Reading side-chain swaps in a nanobody against a bacterial DUF7678 protein

The starting design is a 125-residue nanobody that meets its target, a bacterial DUF7678 domain-containing protein, mainly through its CDR3 loop. All structures and binding changes here are computed, not measured.

Target sequence: MPEHTITTDCVWRNWLGGTVDSLPFAAKICDINSPDGIDNGRVLKLFLYTEDGEQELAAYERGWSIYPTGKQEASMDALIAYCATLPPADDWHIQAGGENPTLC

Starting nanobody: DVQLVESGGGLVQPGGSLRLSCAASGFTFSSYAMGWFRQAPGKEREFIGAIRSSGDSAYYAISERGRFTISRDNSKNTLYLQMNSLRPEDTAVYYCAAVKSRRPRFLITVLYNYWGQGTLVTVSS

Backbone model:
């Protein structure tokens, strides 16, 4: 089975930033499925970058403006699937001890 | 020839306050968003918050709970972190960093272009 490596760095409200397979990403994630999300899912906005951060490989905001190809599409798909498994944003802030009004 | 130099660290008692500065040179400071990070011994680097290039909006990790304030003075090429109600768990090396002023890049640590060397803050009685 193909394995993907996802790391998380920064969290702000319902945004998550990190890397997937060394590709930098930022994603805005709804607690529930949304008609505005990718495939009517939980990912409302998604940005994926080249390893050096200079070019966008994927950009989704109410629709695709940049769609990745090849291995980068597989990395993006793994990221989207990962985001869909996350608990509500309040729970990934649990170490922060804050409340997060993250409903879309 | 880019430099970010943090200062203002030191020993402070619990409940105390401290103001950190980050002096920038060698790049167009007013074109970059700036972030503050910290790393406690044996822990991973932690995002504290970031401020837009204009200085009019700052974003804070929820863990701060309003104790920290980020500001900048573009005329002095200086970034600030005001820390109040300090606790022993705030003991860490504090770093400033610069990222291209495009949201949501400030959420992605590997995209920060320039990093300071850090200033030590110790909160202890």
């Amino acid at each position: 089975m193909p394995e993907h490596t996802i790391t998380t760095d920064c969290v702000w409200r319902n945004w998550l930033g990190g890397t997937v397979d060394s590709l930098p990403f930022a994603a805005k994630i709804c607690d529930i499925n949304s008609p505005d999300g990718i495939d009517n899912g939980r990912v409302l906005k998604l940005f994926l970058y080249t390893e050096d951060g200079e070019q966008e490989l994927a950009a989704y905001e109410r629709g695709w403006s940049i769609y990745p190809t090849g291995k980068q599409e597989a990395s993006m798909d793994a990221l989207i699937a990962y985001c869909a498994t996350l608990p509500p944003a309040d729970d990934w802030h649990i170490q922060a001890g804050g409340e997060n009004p993250t409903l879309c | 020839d880019v430099q970010l130099v943090e200062s203002g660290g030191g020993l402070v008692q619990p409940g105390g306050s401290l103001r950190l500065s980050c002096a920038a040179s060698g790049f167009t400071f007013s074109s970059y968003a700036m972030g503050w990070f910290r790393q406690a011994p044996g822990k991973e680097r932690e995002f504290i918050g970031a401020i837009r290039s204009s200085g009019d909006s700052a974003y804070y990790a929820i863990s701060e709970r309003g104790r920290f304030t980020i500001s900048r003075d573009n005329s002095k090429n200086t970034l600030y972190l005001q820390m109040n109600s300090l606790r022993p768990e705030d003991t860490a090396v504090y770093y400033c960093a610069a990222v291209k002023s495009r949201r949501p890049r400030f959420l992605i640590t590997v995209l920060y272009n320039y990093w300071g060397q850090g200033t030590l803050v110790t909160v202890s009685s």

Numbering runs sequentially along each chain, with no antibody scheme. Nanobody residues 103 to 111 lie across the target's strands, reaching target Trp12, Trp15, Pro24 and Tyr49, while nanobody Lys100 forms a salt bridge with target Glu54. CDR2 and the framework add further contacts. Every swap is in the nanobody, and each variant is built on and compared with the incumbent, the best design so far.

For Pro104Tyr, Thr109Ile and Leu111Arg, the predicted change in binding is a large decrease. In the incumbent, Pro104 rests on target Trp15, Ala26 and Phe47, Thr109 on target Asp9, and Leu111 on target Pro24, Tyr49 and Gly53. Arginine may suit that last, largely nonpolar patch poorly, but the variant has no reliable pose to check.

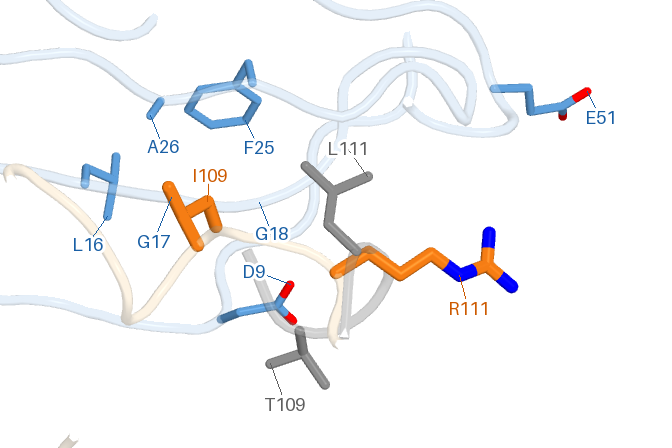
Thr109Ile and Leu111Arg are overlaid on the earlier pose near target Asp9, Phe25 and Glu51, with old side chains gray, new ones orange and target residues blue. The close-ups each come from a single predicted structure, whose polar contacts are dashed; some don't hold up in repeat predictions, and the text doesn't count them.

After Arg103His and Leu107Met, the binder is expected to lose affinity. Arg103 lies against target Trp12, and Leu107 against target Cys10 and Trp15. Shorter histidine and more flexible methionine may fit these rings less well, though their placement is uncertain.

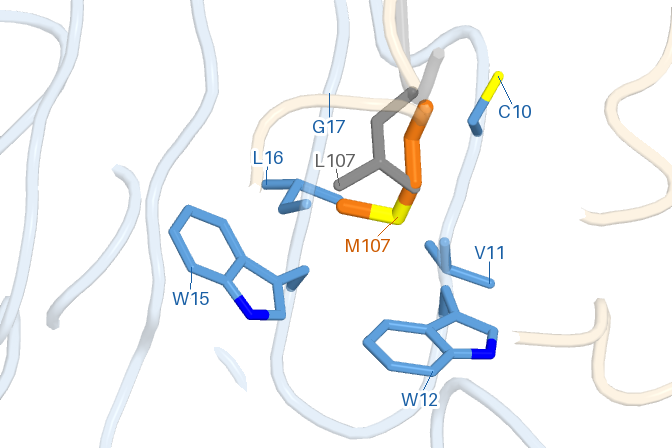
Leu107Met is shown with target Cys10, Trp12 and Trp15.

Tyr59Leu, Arg103Tyr and Thr109Tyr send predicted binding sharply downward. Two neighbours of target Trp12 change together, and a bulky ring replaces the threonine beside target Asp9. No dependable structure separates these effects.

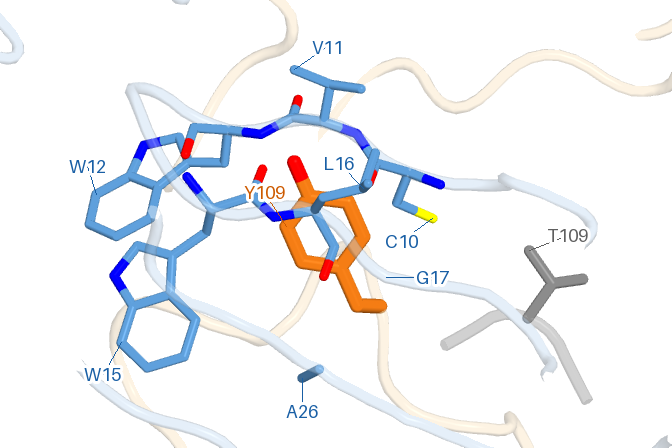
Thr109Tyr is overlaid on the earlier pose near target Cys10, Val11 and Trp15.

For modelled binding, Leu107Ile with Leu111Pro is very harmful. Isoleucine brings branching closer to the backbone beside target Cys10, and proline restricts the loop near target Pro24. Either could distort CDR3, although the new contacts are unresolved.

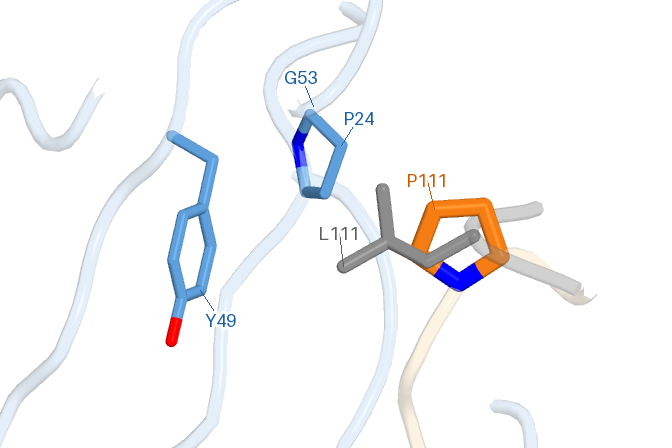
Leu111Pro is overlaid on the earlier pose beside target Pro24, Tyr49 and Gly53.

The computed result of Tyr59Phe, Arg103Tyr and Leu111Gly is a large decrease in binding. Both new rings could in principle meet target Trp12, but glycine leaves no side chain to cover target Pro24. Lost packing is plausible, with no trustworthy pose to confirm it.

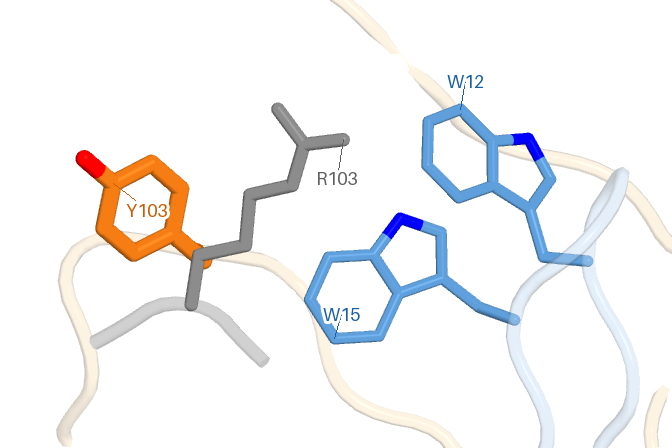
Arg103Tyr is overlaid on the earlier pose beside target Trp12 and Trp15.

After Tyr59Trp, Leu107Met and Thr109Lys, predicted affinity falls far below the incumbent's. Lysine might seem a natural partner for target Asp9, but Thr109 hydrogen-bonds to that residue through its backbone, so a longer side chain need not point toward the acid. The variant cannot be placed with confidence.

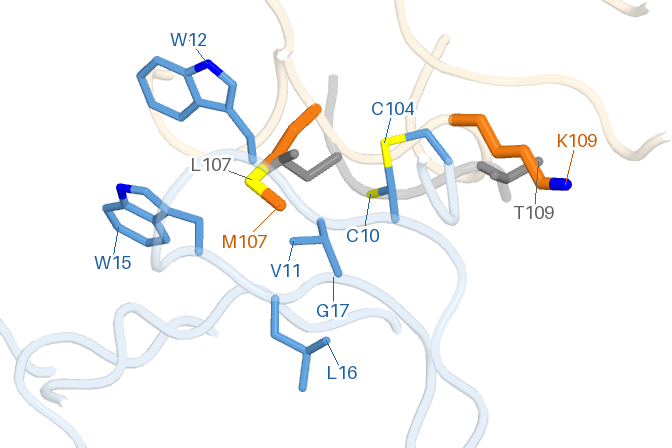
Leu107Met and Thr109Lys are shown with target Cys10, Trp12 and Trp15.

With Arg105Lys, Leu107Pro and Thr109Lys, modelled binding moves steeply downward, and no clear pose emerges. Arg105 lies along target Tyr49 and hydrogen-bonds to the backbone of target Gly53. Lysine may not reproduce that geometry, while proline at 107 gives up both leucine's reach and a backbone hydrogen-bond donor.

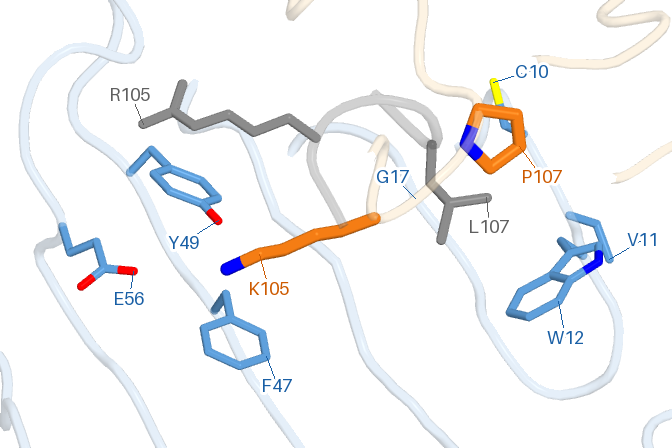
Leu107Pro and Arg105Lys are overlaid on the earlier pose near target Cys10, Trp12 and Tyr49.

Leu107Ile, Ile108Trp and Leu111Gly are predicted to harm binding severely. Ile108 nestles among target Pro24, Phe25, Ala26 and Tyr49, where tryptophan may be too large. Both flanking leucines change too, and the uncertain pose leaves the cause open.

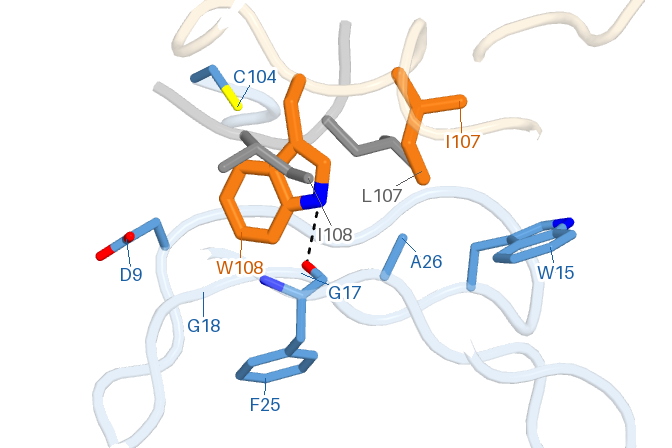
Ile108Trp and Leu107Ile are shown with target Trp15, Phe25 and Ala26.

For Arg105Tyr and Asn113Lys, the predicted change in binding is a large increase. Tyr105 keeps arginine's contact with target Tyr49 and its hydrogen bond to target Gly53, perhaps doing both jobs with less flexibility to lose. Position 113 has no lasting target contact before or after, though its contribution cannot be excluded. Elsewhere, Thr109 gains a hydrogen bond to target Asp9, and Leu111 leaves target Tyr49. Both swaps carry forward in the new incumbent.

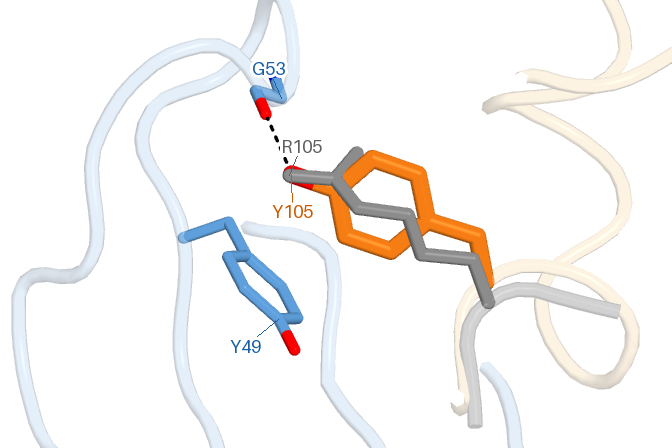
Arg105Tyr is shown with target Tyr49 and Gly53.

After Arg103Asp, Phe106Asp and Leu111Phe, a large loss of affinity is expected. Aspartate could relieve the repulsion between Arg103 and nearby target Lys45, but at 106 it replaces a ring against target Trp12 with a charge that is costly to bury. Phenylalanine also adds bulk by target Pro24. No firm pose tests these ideas.

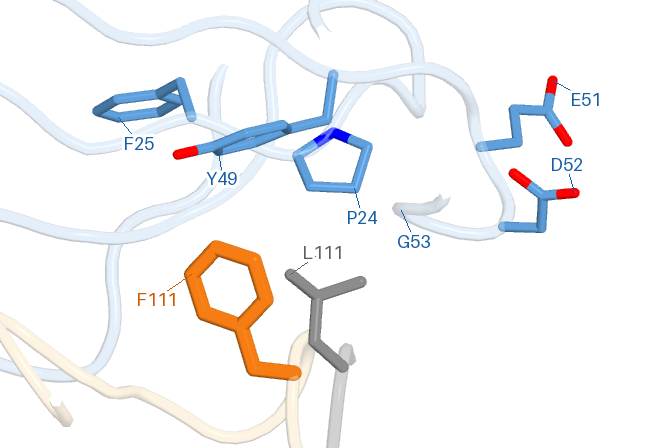
Leu111Phe is overlaid on the earlier pose near target Pro24, Phe25 and Tyr49.

Tyr105Val and Leu111Ile drive computed binding far downward. Valine is probably too short to cover target Tyr49 and has no side-chain donor for target Gly53, while isoleucine changes the shape offered to target Pro24. Where either settles is unclear.

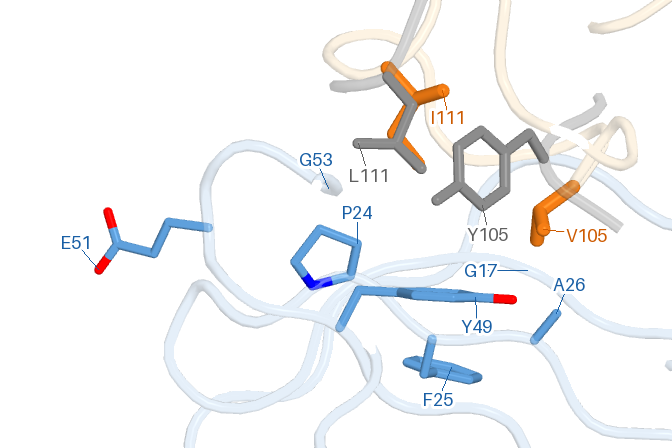
Leu111Ile and Tyr105Val are overlaid on the earlier pose near target Pro24, Tyr49 and Gly53.

For predicted binding, Pro104Phe, Leu107Gly and Ile108Gln are very damaging, and leave no reliable pose. In this incumbent, Leu107 touches target Cys10, Val11, Trp12 and Trp15. Removing its side chain while making position 108 polar probably weakens the hydrophobic centre of the interface.

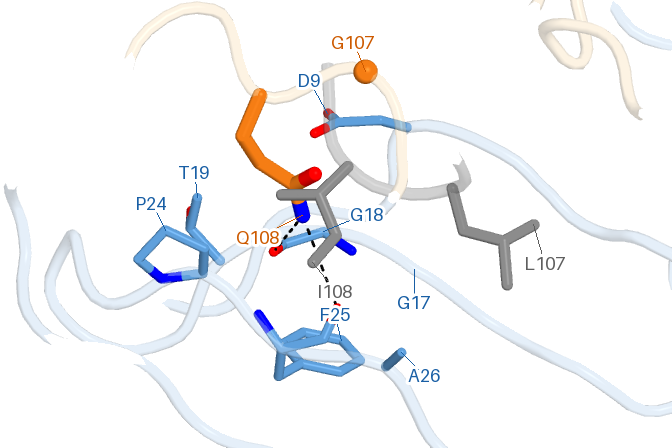
Ile108Gln and Leu107Gly are shown with target Pro24, Phe25 and Ala26.

The modelled effect of Tyr105Phe and Val110Ser is a large decrease in binding. Phenylalanine lacks the hydroxyl that can bond to target Gly53, and serine offers less nonpolar surface to target Thr19 and Pro24. The missing hydroxyl is a reasonable suspect, but the swaps come together and the pose is uncertain.

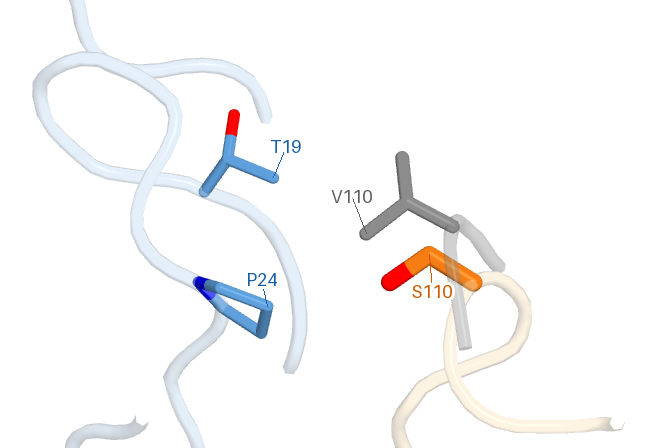
Val110Ser is shown with target Thr19 and Pro24.

After Arg52Asp, Pro104Tyr and Val110Ser, the binder is predicted to gain affinity over the incumbent. Tyr104 keeps proline's contacts with target Trp15 and Phe47 but not Ala26. Ser110 only grazes target Asp9, Thr19 and Pro24, and position 52 makes no persistent contact in either form.

The benefit may come from the loop resettling. Nanobody Arg102 and Arg103 gain salt bridges to target Glu54 and Glu61 respectively, and Leu107 pairs its backbone with that of target Cys10. In exchange, Leu107 leaves target Trp12 and Thr109 loses its extra bond to target Asp9. Pro104Tyr and Val110Ser each appeared in a losing variant, so a poor combination does not rule out its members. All three swaps carry forward.

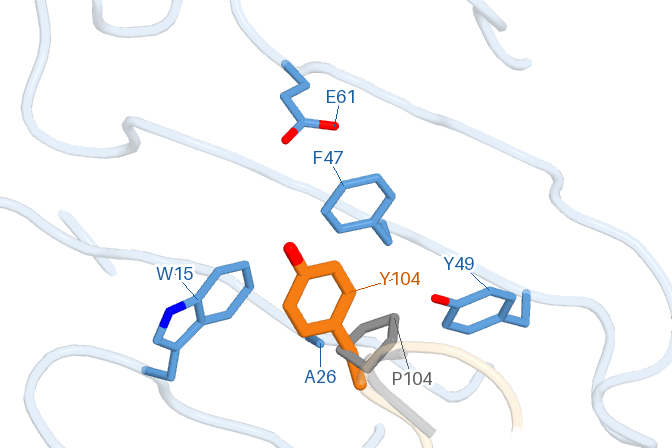
Pro104Tyr is shown with target Trp15, Ala26 and Phe47.

Ser101Gly, Arg102Pro and Thr109Ile turn predicted binding sharply downward. Pro102 touches target Tyr49, Glu54 and Glu56 but gives up arginine's salt bridge to Glu54 and hydrogen bond to Gly53. Ile109 touches target Asp9 and Val11 without the former backbone bond, and position 101, previously free, just brushes target Gly53. Lys100 also loses its salt bridge, and nanobody Phe37 and Phe47 leave target Cys10. The new contacts apparently cannot repay these losses.

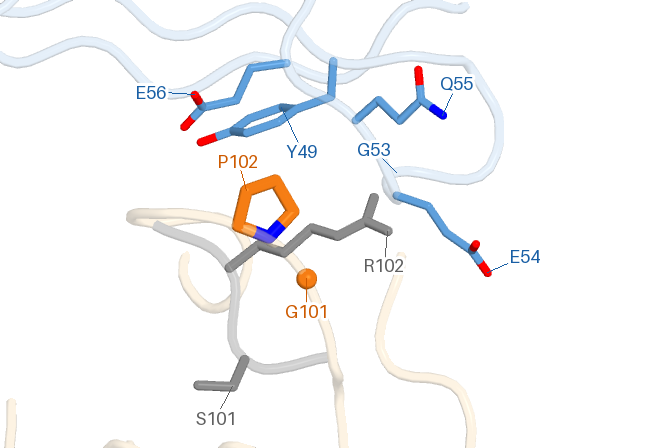
Arg102Pro and Ser101Gly are shown near target Tyr49, Gly53 and Glu54, with the old binder overlaid on the new pose.

For computed binding, Tyr59Arg with Leu107Val is very harmful. Arg59 loses tyrosine's hold on target Trp12. Val107 meets target Trp12, Trp15 and Ala26 but no longer packs or pairs with Cys10. Nanobody Tyr105 leaves target Tyr49 and Gly53 as Arg102 and Arg103 move onto Tyr49, suggesting that the loop shifts to a poorer seat.

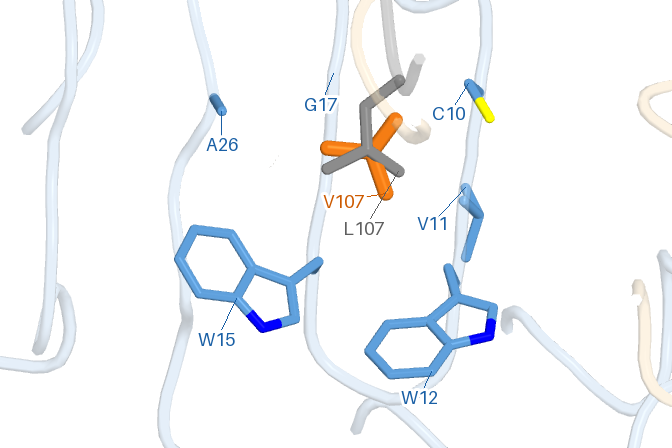
Leu107Val is shown with target Cys10, Trp12, Trp15 and Ala26.

The best design overall carries Arg52Asp, Pro104Tyr, Arg105Tyr, Val110Ser and Asn113Lys. It is predicted to bind far better than the start, with a confidently modelled interface.

Final nanobody: DVQLVESGGGLVQPGGSLRLSCAASGFTFSSYAMGWFRQAPGKEREFIGAIDSSGDSAYYAISERGRFTISRDNSKNTLYLQMNSLRPEDTAVYYCAAVKSRRYYFLITSLYKYWGQGTLVTVSS

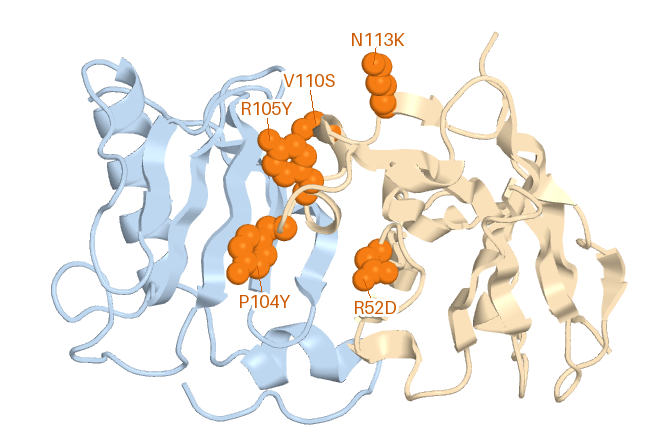
The final complex is shown with the target pale blue, the binder pale orange and the side chains that differ from the start as orange spheres.

Against this target, the predictions favor a hydrophobic CDR3 centre: Phe106 on target Trp12, Leu107 on target Cys10 and Trp15, Ile108 on target Pro24, Phe25 and Tyr49, and Leu111 on target Pro24. Tyrosine fits at 104, against target Trp15 and Phe47, and at 105, where it offers a ring to target Tyr49 and a hydrogen bond to target Gly53. Around this centre, they favor positive side chains at 100, 102 and 103 facing target Glu54 and Glu61, threonine at 109 beside target Asp9, and aromatic support from nanobody Tyr59, Phe37 and Phe47.

They disfavor combinations that reshape positions 107, 108 or 111, enlarge 109, remove the donor at 105, put a charge at 59 or 106, or introduce glycine or proline into CDR3. Because every variant combines swaps, each preference at a single position remains an inference.